# An antibody Fv against a Pirellulaceae FHA domain

The starting design is an antibody Fv that meets an FHA domain-containing protein from Pirellulaceae mainly through its heavy chain (HC), with a small contribution from its light chain (LC).

Target: MKIKLLCQNALASPREITIDRFPIELGRGVAVGVRIDDRWLSRRHCELTMCGESVVVRDLGSSHGTYVNGQRLTAGVALDEGDELQIGLSHFIVEYQDERAKLHDSAGFDAAVV

Starting design: VH: QVQLVQSGAEVKKPGSSVKVSCKASGGSSFRHGASWVRQAPGQGLEWMGWIILLLDETNYAQKFQGRVIITADESSNTAYMELNSLKSEDTAVYYCAKILLIYDDVETGSPTEVFGIWGQGTMVTVSS VL: DIVLTQTPLSLPVSLGDQASISCRSSQSLVDSNGNTYLHWYLQKPGQSPKLLIYKVSKRFSGVPDRFSGSGSGTDFTLKISRVEAEDLGVYFCSQGLDFSAITFGAGTKLELK

Computed backbone of the complex, before any changes:
């Protein structure tokens, strides 16, 4: 399972984040798996975990909170396609990418590459 | 701001069918599913069933088994509830609700499914 | 189906009162892992229901701390420490053991005296 976080703020960097391993931490710090250059993020801000086929976000005790669709998290919440994740000044739209993508459907494209 | 917007009120004859739509707007989707709950005038809430697209599953309350069909269209981000063989006691407001999965402890991986966001309701009146 | 019995069905209050609403289940709502699937919803006049409390005692996001839930097994209570005007409406308990055969209590109408 992959997800993309599509940054909606033109000043934020990076503009698109692909996440293909879980669990993974997001934050400003150097020890997190996804480092975001945002002054309002905590060093370890939030965590993404794979639970079944769902990506679950939870806040890691951040100073300014983790928000999904404008609601501050008090527990882990499974992300839906198109949800807005807000951490610090950064706003992301969640996009699921099915890595189990139809092996038979991708065979033509993969055969052309291989 | 996630909103669920339902189709308009309907007046139906006994023996007919009704199909109510529920569109999620504001960016979010029905990945974790939609549920339908009805409320007859002056009465409580009655669960009808749900669809969970991620699992490709439907589940219906025994009372509605055989009369209700719950579907969803991922491309239009719309859930539907169809109720067949309408009777006067089916007069009610029909709500859709978006299923949210809450994890108090992500390490256990055990979600709690709740009806976290509700549509405005659709009045269906069945009269002869 | 699991029957949820709420008492009282009508609860007249003055603003600032404490309020207590009971929900009793016809069978245990505890799964094999020890989780208890009792939830509370509020339907304000003219509005759709909204989630207040899940798993007996856990407040949903944005729910004020004047709301508290308690109970175990088959007997559950919702308390409001100081009723405000925005708290008026009908309170429903709900169960979703194994997220199947979901049922609601008949509701408790919280209303002004």
């Amino acid at each position: 399972m992959k997800i993309k976080l599509l940054c909606q703020n033109a000043l934020a960097s990076p503009r698109e984040i692909t996440i293909d391993r879980f669990p993974i931490e997001l934050g400003r710090g150097v020890a997190v798996g996804v480092r975001i250059d945002d002054r309002w993020l905590s060093r370890r801000h939030c965590e993404l975990t794979m639970c079944g086929e769902s990506v679950v976000v939870r806040d890691l005790g951040s100073s300014h909170g983790t928000y999904v669709n404008g609601q501050r998290l008090t527990a882990g919440v499974a992300l839906d396609e198109g949800d807005e994740l807000q951490i610090g000044l950064s706003h992301f739209i969640v996009e699921y990418q099915d890595e189990r993508a139809k092996l038979h459907d991708s065979a033509g494209f993969d055969a052309a590459v291989v | 701001q996630v909103q669920l917007v339902q189709s308009g009120a309907e007046v139906k004859k006994p023996g007919s069918s009704v199909k109510v739509s529920c569109k999620a707007s504001g960016g979010s989707s029905f990945r974790h599913g939609a549920s339908w709950v009805r409320q007859a005038p002056g009465q409580g809430l009655e669960w009808m069933g749900w669809i969970i697209l991620l699992l490709d599953e439907t589940n219906y309350a025994q009372k509605f088994q055989g009369r209700v069909i719950i579907t969803a269209d991922e491309s239009s981000n719309t859930a539907y509830m169809e109720l067949n063989s309408l009777k006067s006691e089916d007069t009610a407001v029909y709500y859709c609700a978006k299923i949210l999965l809450i994890y108090d402890d992500v390490e256990t991986g055990s979600p709690t499914e709740v009806f976290g966001i509700w549509g405005q309701g659709t009045m269906v009146t069945v009269s002869s | 189906d699991i029957v949820l019995t709420q008492t009282p069905l009508s609860l007249p209050v003055s603003l600032g009162d404490q309020a207590s609403i009971s929900c009793r289940s016809s069978q245990s709502l505890v799964d094999s892992n020890g989780n208890t699937y009792l939830h509370w919803y509020l339907q304000k006049p003219g509005q759709s229901p909204k989630l207040l409390i899940y798993k007996v005692s856990k407040r949903f996001s944005g729910v004020p701390d004047r709301f508290s839930g308690s109970g175990s097994g088959t007997d559950f209570t919702l308390k409001i420490s100081r009723v405000e005007a925005e708290d008026l409406g009908v309170y429903f308990c709900s169960q979703g053991l194994d997220f199947s055969a979901i049922t609601f209590g008949a509701g408790t109408k919280l209303e002004l005296k």

All structures and binding changes here come from a computational model, not from measurement. Numbering runs sequentially along each chain, and residues without an HC or LC label belong to the target.

In CDR-H1, HC Ser28, HC Ser29 and HC His32 hydrogen-bond to Asp83, Glu81 and Asp80, respectively. In CDR-H3, HC Lys98 forms a salt bridge with Asp80, while HC Leu101 and HC Tyr103 pair their backbones with strand residues Ala78 and Gly76. Each mutant is built from, and compared with, the best design so far: the incumbent.

## The heavy-chain loops at the strand edge

The mutant containing HC His32Tyr + HC Leu55Arg + HC Glu113Phe is predicted to bind more tightly and becomes the incumbent. HC His32 lay against Ser54, Ala78 and Asp80. Tyrosine keeps that packing, extends it to Leu79 and Phe109, and exchanges hydrogen bonds to Asp80 for ones to Tyr96 and the Leu79 backbone. The other two positions had no steady contact: now HC Phe113 rests on Phe109, and HC Arg55 brushes the loop around it. Added aromatic packing plausibly helps, but the pose shifts and no single swap can claim the gain.

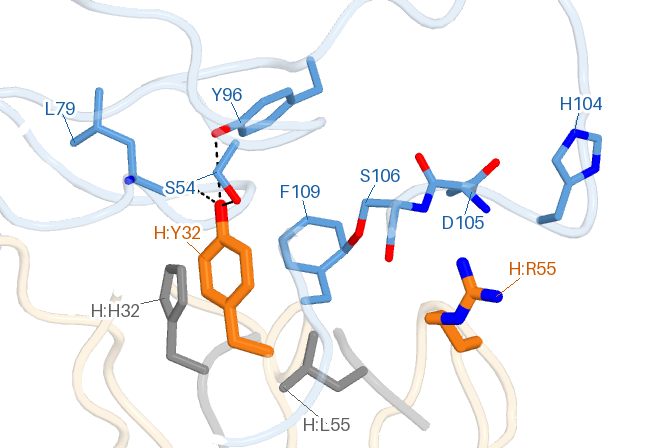
HC His32Tyr and HC Leu55Arg near Ser54, Tyr96 and Phe109, with old side chains gray, new ones orange and target residues blue. Dashes in these pictures mark polar contacts in a single prediction; the discussion ignores those that don't recur across predictions.

The predicted consequence of HC Ser29Thr + HC Leu54Val + HC Tyr103Leu is greatly weakened binding. No reliable pose emerges, so only the old contacts offer clues. HC Ser29 bonded to Asp80 and Glu81, HC Leu54 lay on Phe109, and HC Tyr103 covered Cys51, Val56 and Gly76. Leucine may cover that patch less well than a flat ring, although the other swaps could also be responsible.

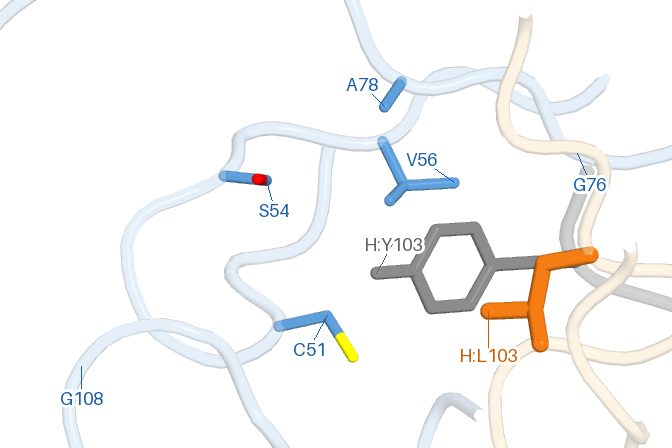
HC Tyr103Leu near Cys51, Val56 and Gly76.

For HC Tyr32Arg + HC Asp105Asn + LC Phe99Glu, the computed call is weaker binding than the incumbent's. HC Arg32 still hydrogen-bonds to Ser54 and Tyr96 and adds a salt bridge with Asp80, but gives up the ring's packing on Ala78, Leu79 and Phe109. The pose shifts, and HC Arg31 loses hydrogen bonds. The other two positions make no steady contact before or after, so the likeliest reading is that a charge pair cannot replace the ring.

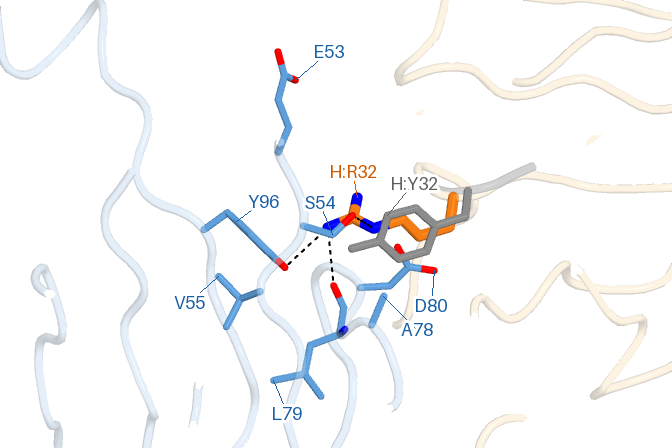
HC Tyr32Arg among Ser54, Ala78, Leu79, Asp80 and Tyr96.

The expectation is that HC Tyr32Pro + HC Val106Thr + LC Arg59Val weakens binding severely. The model cannot place this mutant with confidence. Proline lacks tyrosine's reach and hydroxyl, and it constrains the backbone. Threonine puts a polar group where HC Val106 packed on Val56 and Arg58, whereas LC Arg59 only grazed Thr74. The heavy-chain swaps are the stronger suspects.

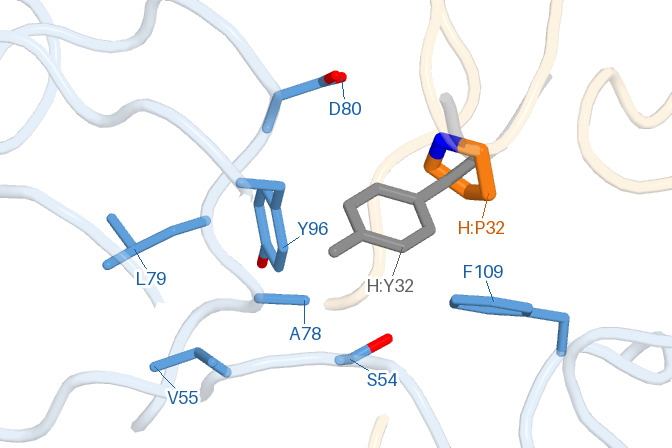
HC Tyr32Pro, laid onto the earlier pose, near Ser54, Leu79, Asp80 and Tyr96.

The model suggests that HC Arg55Tyr + HC Tyr103Glu + HC Phe113Tyr leaves affinity far lower than before. Again the pose is unresolved. Glutamate would bring a charge onto the largely nonpolar Cys51 and Val56 patch, which is probably costly. The other swaps alter both residues that approach Phe109, so the causes cannot be separated.

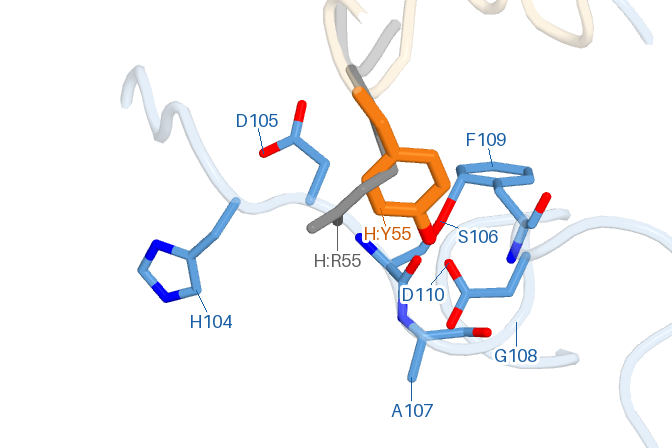
HC Arg55Tyr, laid onto the earlier pose, beside the target stretch from His104 to Asp110.

## The rim of the binding site

The sequence containing HC Asp105Asn + LC Asp98Ser + LC Phe99Pro is predicted to bind more tightly and takes over as the incumbent. None of these positions has a steady target contact on either side of the swap, though LC Ser61 gains a hydrogen bond to Gln71. Direct contacts do little to explain the result. Shedding two negative charges may suit a binding site rich in acidic target residues, or proline may steady CDR-L3.

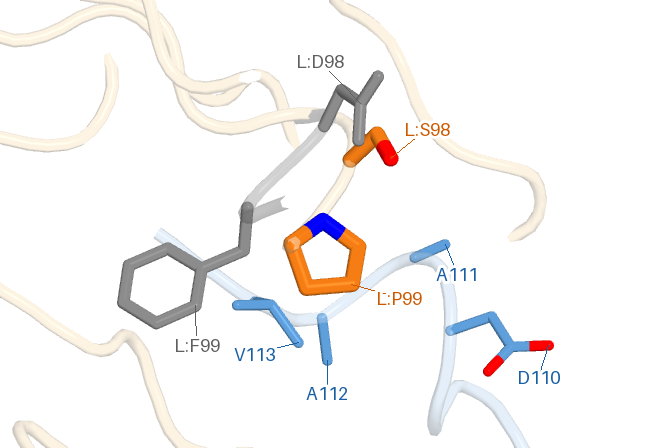
LC Phe99Pro and LC Asp98Ser near Asp110, Ala111, Ala112 and Val113.

The modelled consequence of HC Ala34Val + HC Glu57Ala is essentially preserved binding, and the incumbent stays. Neither position engages the target steadily, before or after. The pose moves and LC Ser61 loses its bond to Gln71 without evident cost. Removing an acid is therefore no general recipe for improvement.

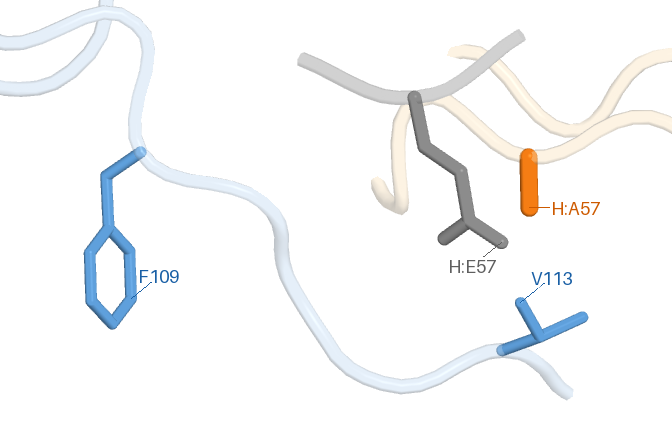
HC Glu57Ala with Phe109 and Val113.

For HC Ile52Asn + LC Lys58Asn, the predicted call is about level with the incumbent, which is retained. Both positions, in CDR-H2 and CDR-L2, stay clear of steady contact, which probably explains why they tolerate a small, neutral polar side chain.

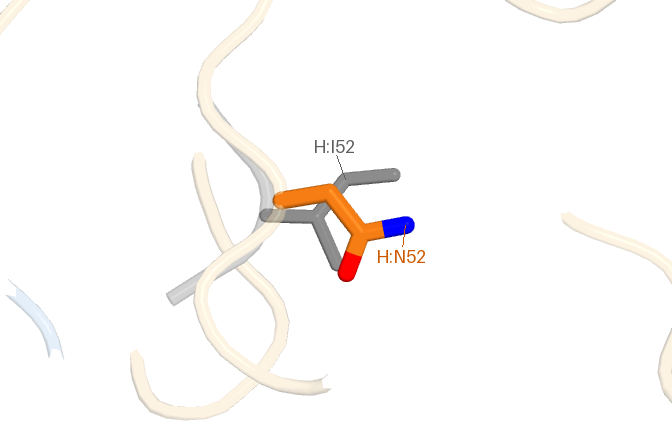
HC Ile52Asn, with the old binder laid onto the new pose and no target residue close enough to draw.

## The heavy-chain loops and the target's C-terminal stretch

HC Tyr32Pro + HC Glu57Thr + LC Leu97Tyr is expected to weaken binding sharply. No dependable pose is found. HC Glu57 had no steady partner and LC Leu97 only skimmed Val113, whereas HC Tyr32 packed on Ser54 and on Ala78 through Asp80. Proline has now fared badly with different companions, which implicates it without isolating it.

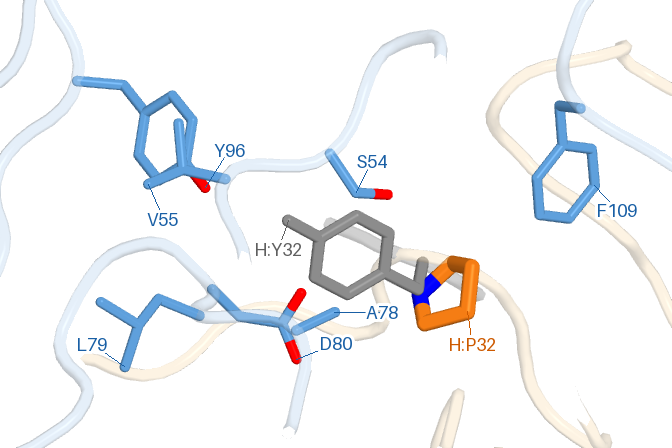
HC Tyr32Pro near Ser54, Ala78, Leu79, Asp80 and Tyr96.

The model suggests that HC Ser28Leu + HC Leu53Asp + HC Pro111Met leaves affinity much lower. It offers no trustworthy arrangement of the complex. Leucine cannot reproduce the hydroxyl's hydrogen bond from HC Ser28 to Asp83, and aspartate replaces the nonpolar side chain that lay against Arg100. HC Pro111 had no steady contact but may shape CDR-H3. Any of these could matter.

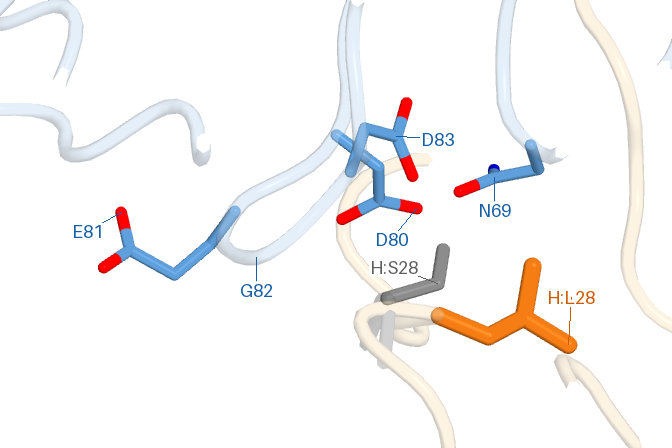
HC Ser28Leu, laid onto the earlier pose, near Glu81, Gly82 and Asp83.

The mutant containing HC Trp50Leu + HC Arg55Met is predicted to bind far more loosely. Its pose is uncertain. In the incumbent, these CDR-H2 residues pack on Val114 and Phe109, respectively. Position 55 held an uncharged leucine in the starting design, so the loss of the large tryptophan ring may matter more, perhaps also for the Fv's own packing.

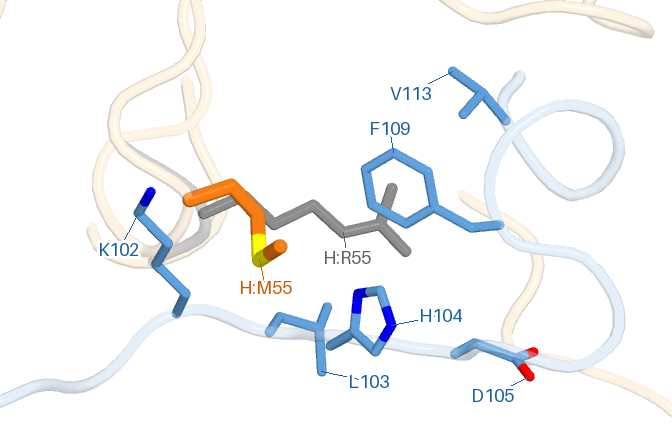
HC Arg55Met, laid onto the earlier pose, near Leu103, Asp105 and Phe109.

The computed consequence of HC Leu54Thr + HC Tyr103Asn + HC Gly109Ile is a steep loss of binding. The mutant has no convincing pose. Smaller polar residues replace both HC Leu54, which packed on Glu53 and Leu103, and the ring over Cys51 and Val56. Isoleucine also adds bulk where glycine just reached Cys51. Poorer nonpolar cover and crowding are both plausible causes.

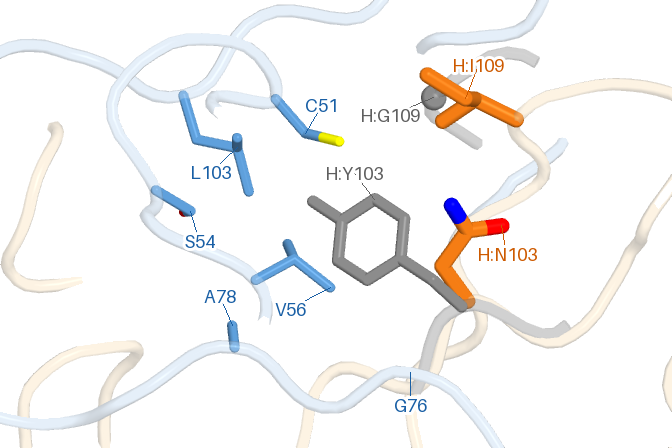
HC Tyr103Asn and HC Gly109Ile, laid onto the earlier pose, near Cys51, Val56 and Gly76.

## CDR-H3 and the light-chain loops

For HC Ser110Val + LC Asp31Met, the predicted call is improved binding, making this mutant the incumbent. Valine brushes Gly108, where serine had no steady contact. Methionine lightly touches Asp110 and Ala111, where aspartate grazed Ala112. Such faint contacts explain little, but removing a negative charge near Asp110 may relieve repulsion.

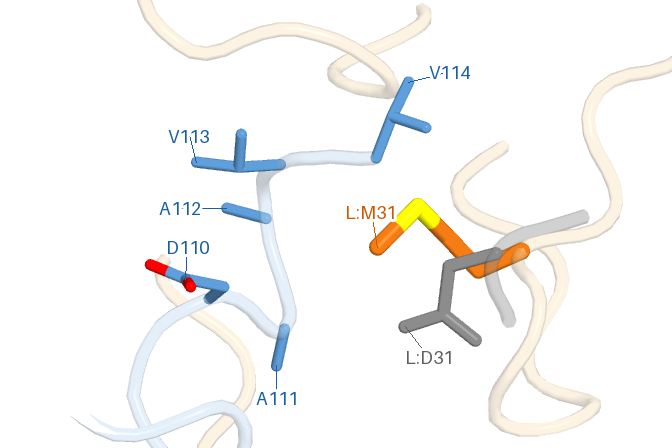
LC Asp31Met beside Asp110, Ala111 and Ala112.

HC Tyr103Phe + LC Met31Asp + LC Lys58Asp is expected to weaken binding, so the incumbent stands. Phenylalanine keeps tyrosine's packing and its backbone bond to Gly76, and HC Phe113 gains contact with Val113. LC position 31 loses its light contacts, and LC position 58 still has none. With the ring's contacts intact, the added negative charge is a reasonable but unproven explanation.

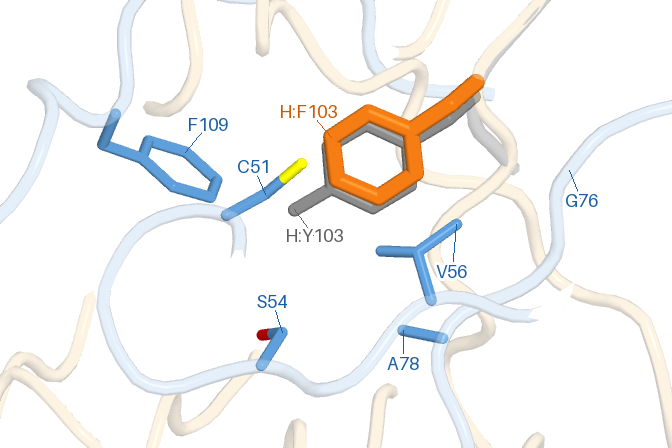
HC Tyr103Phe near Cys51, Val56 and Gly76.

## The interface as a whole

The best design carries HC His32Tyr + HC Leu55Arg + HC Asp105Asn + HC Ser110Val + HC Glu113Phe + LC Asp31Met + LC Asp98Ser + LC Phe99Pro. It is predicted to bind far better than the starting design, with a confidently modelled interface.

Final design: VH: QVQLVQSGAEVKKPGSSVKVSCKASGGSSFRYGASWVRQAPGQGLEWMGWIILLRDETNYAQKFQGRVIITADESSNTAYMELNSLKSEDTAVYYCAKILLIYDNVETGVPTFVFGIWGQGTMVTVSS VL: DIVLTQTPLSLPVSLGDQASISCRSSQSLVMSNGNTYLHWYLQKPGQSPKLLIYKVSKRFSGVPDRFSGSGSGTDFTLKISRVEAEDLGVYFCSQGLSPSAITFGAGTKLELK

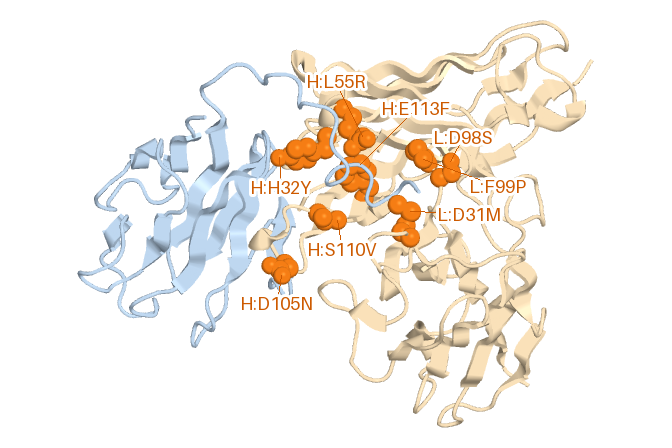
The final complex, with the target pale blue, the binder pale orange and side chains that differ from the start as orange spheres.

The predictions favor an interface built around two rings: tyrosine at HC 32, packed beside Ala78 through Asp80 and bonded to Tyr96, and an aromatic residue at HC 103 over Cys51 and Val56. Around them, the favored designs retain backbone pairing through HC Leu101 and HC Tyr103, the salt bridge from HC Lys98 to Asp80, and small hydrogen-bonding serines at HC 28 and 29. Toward the target's C-terminal stretch, they keep substantial nonpolar side chains such as HC Trp50, HC Leu54 and HC Phe113.

Since every swap was tested in company, the cautions are inferences. The predictions disfavor proline or arginine at HC 32, nonaromatic residues at HC 103, and added acids in the light-chain loops, particularly at LC 31 near Asp110.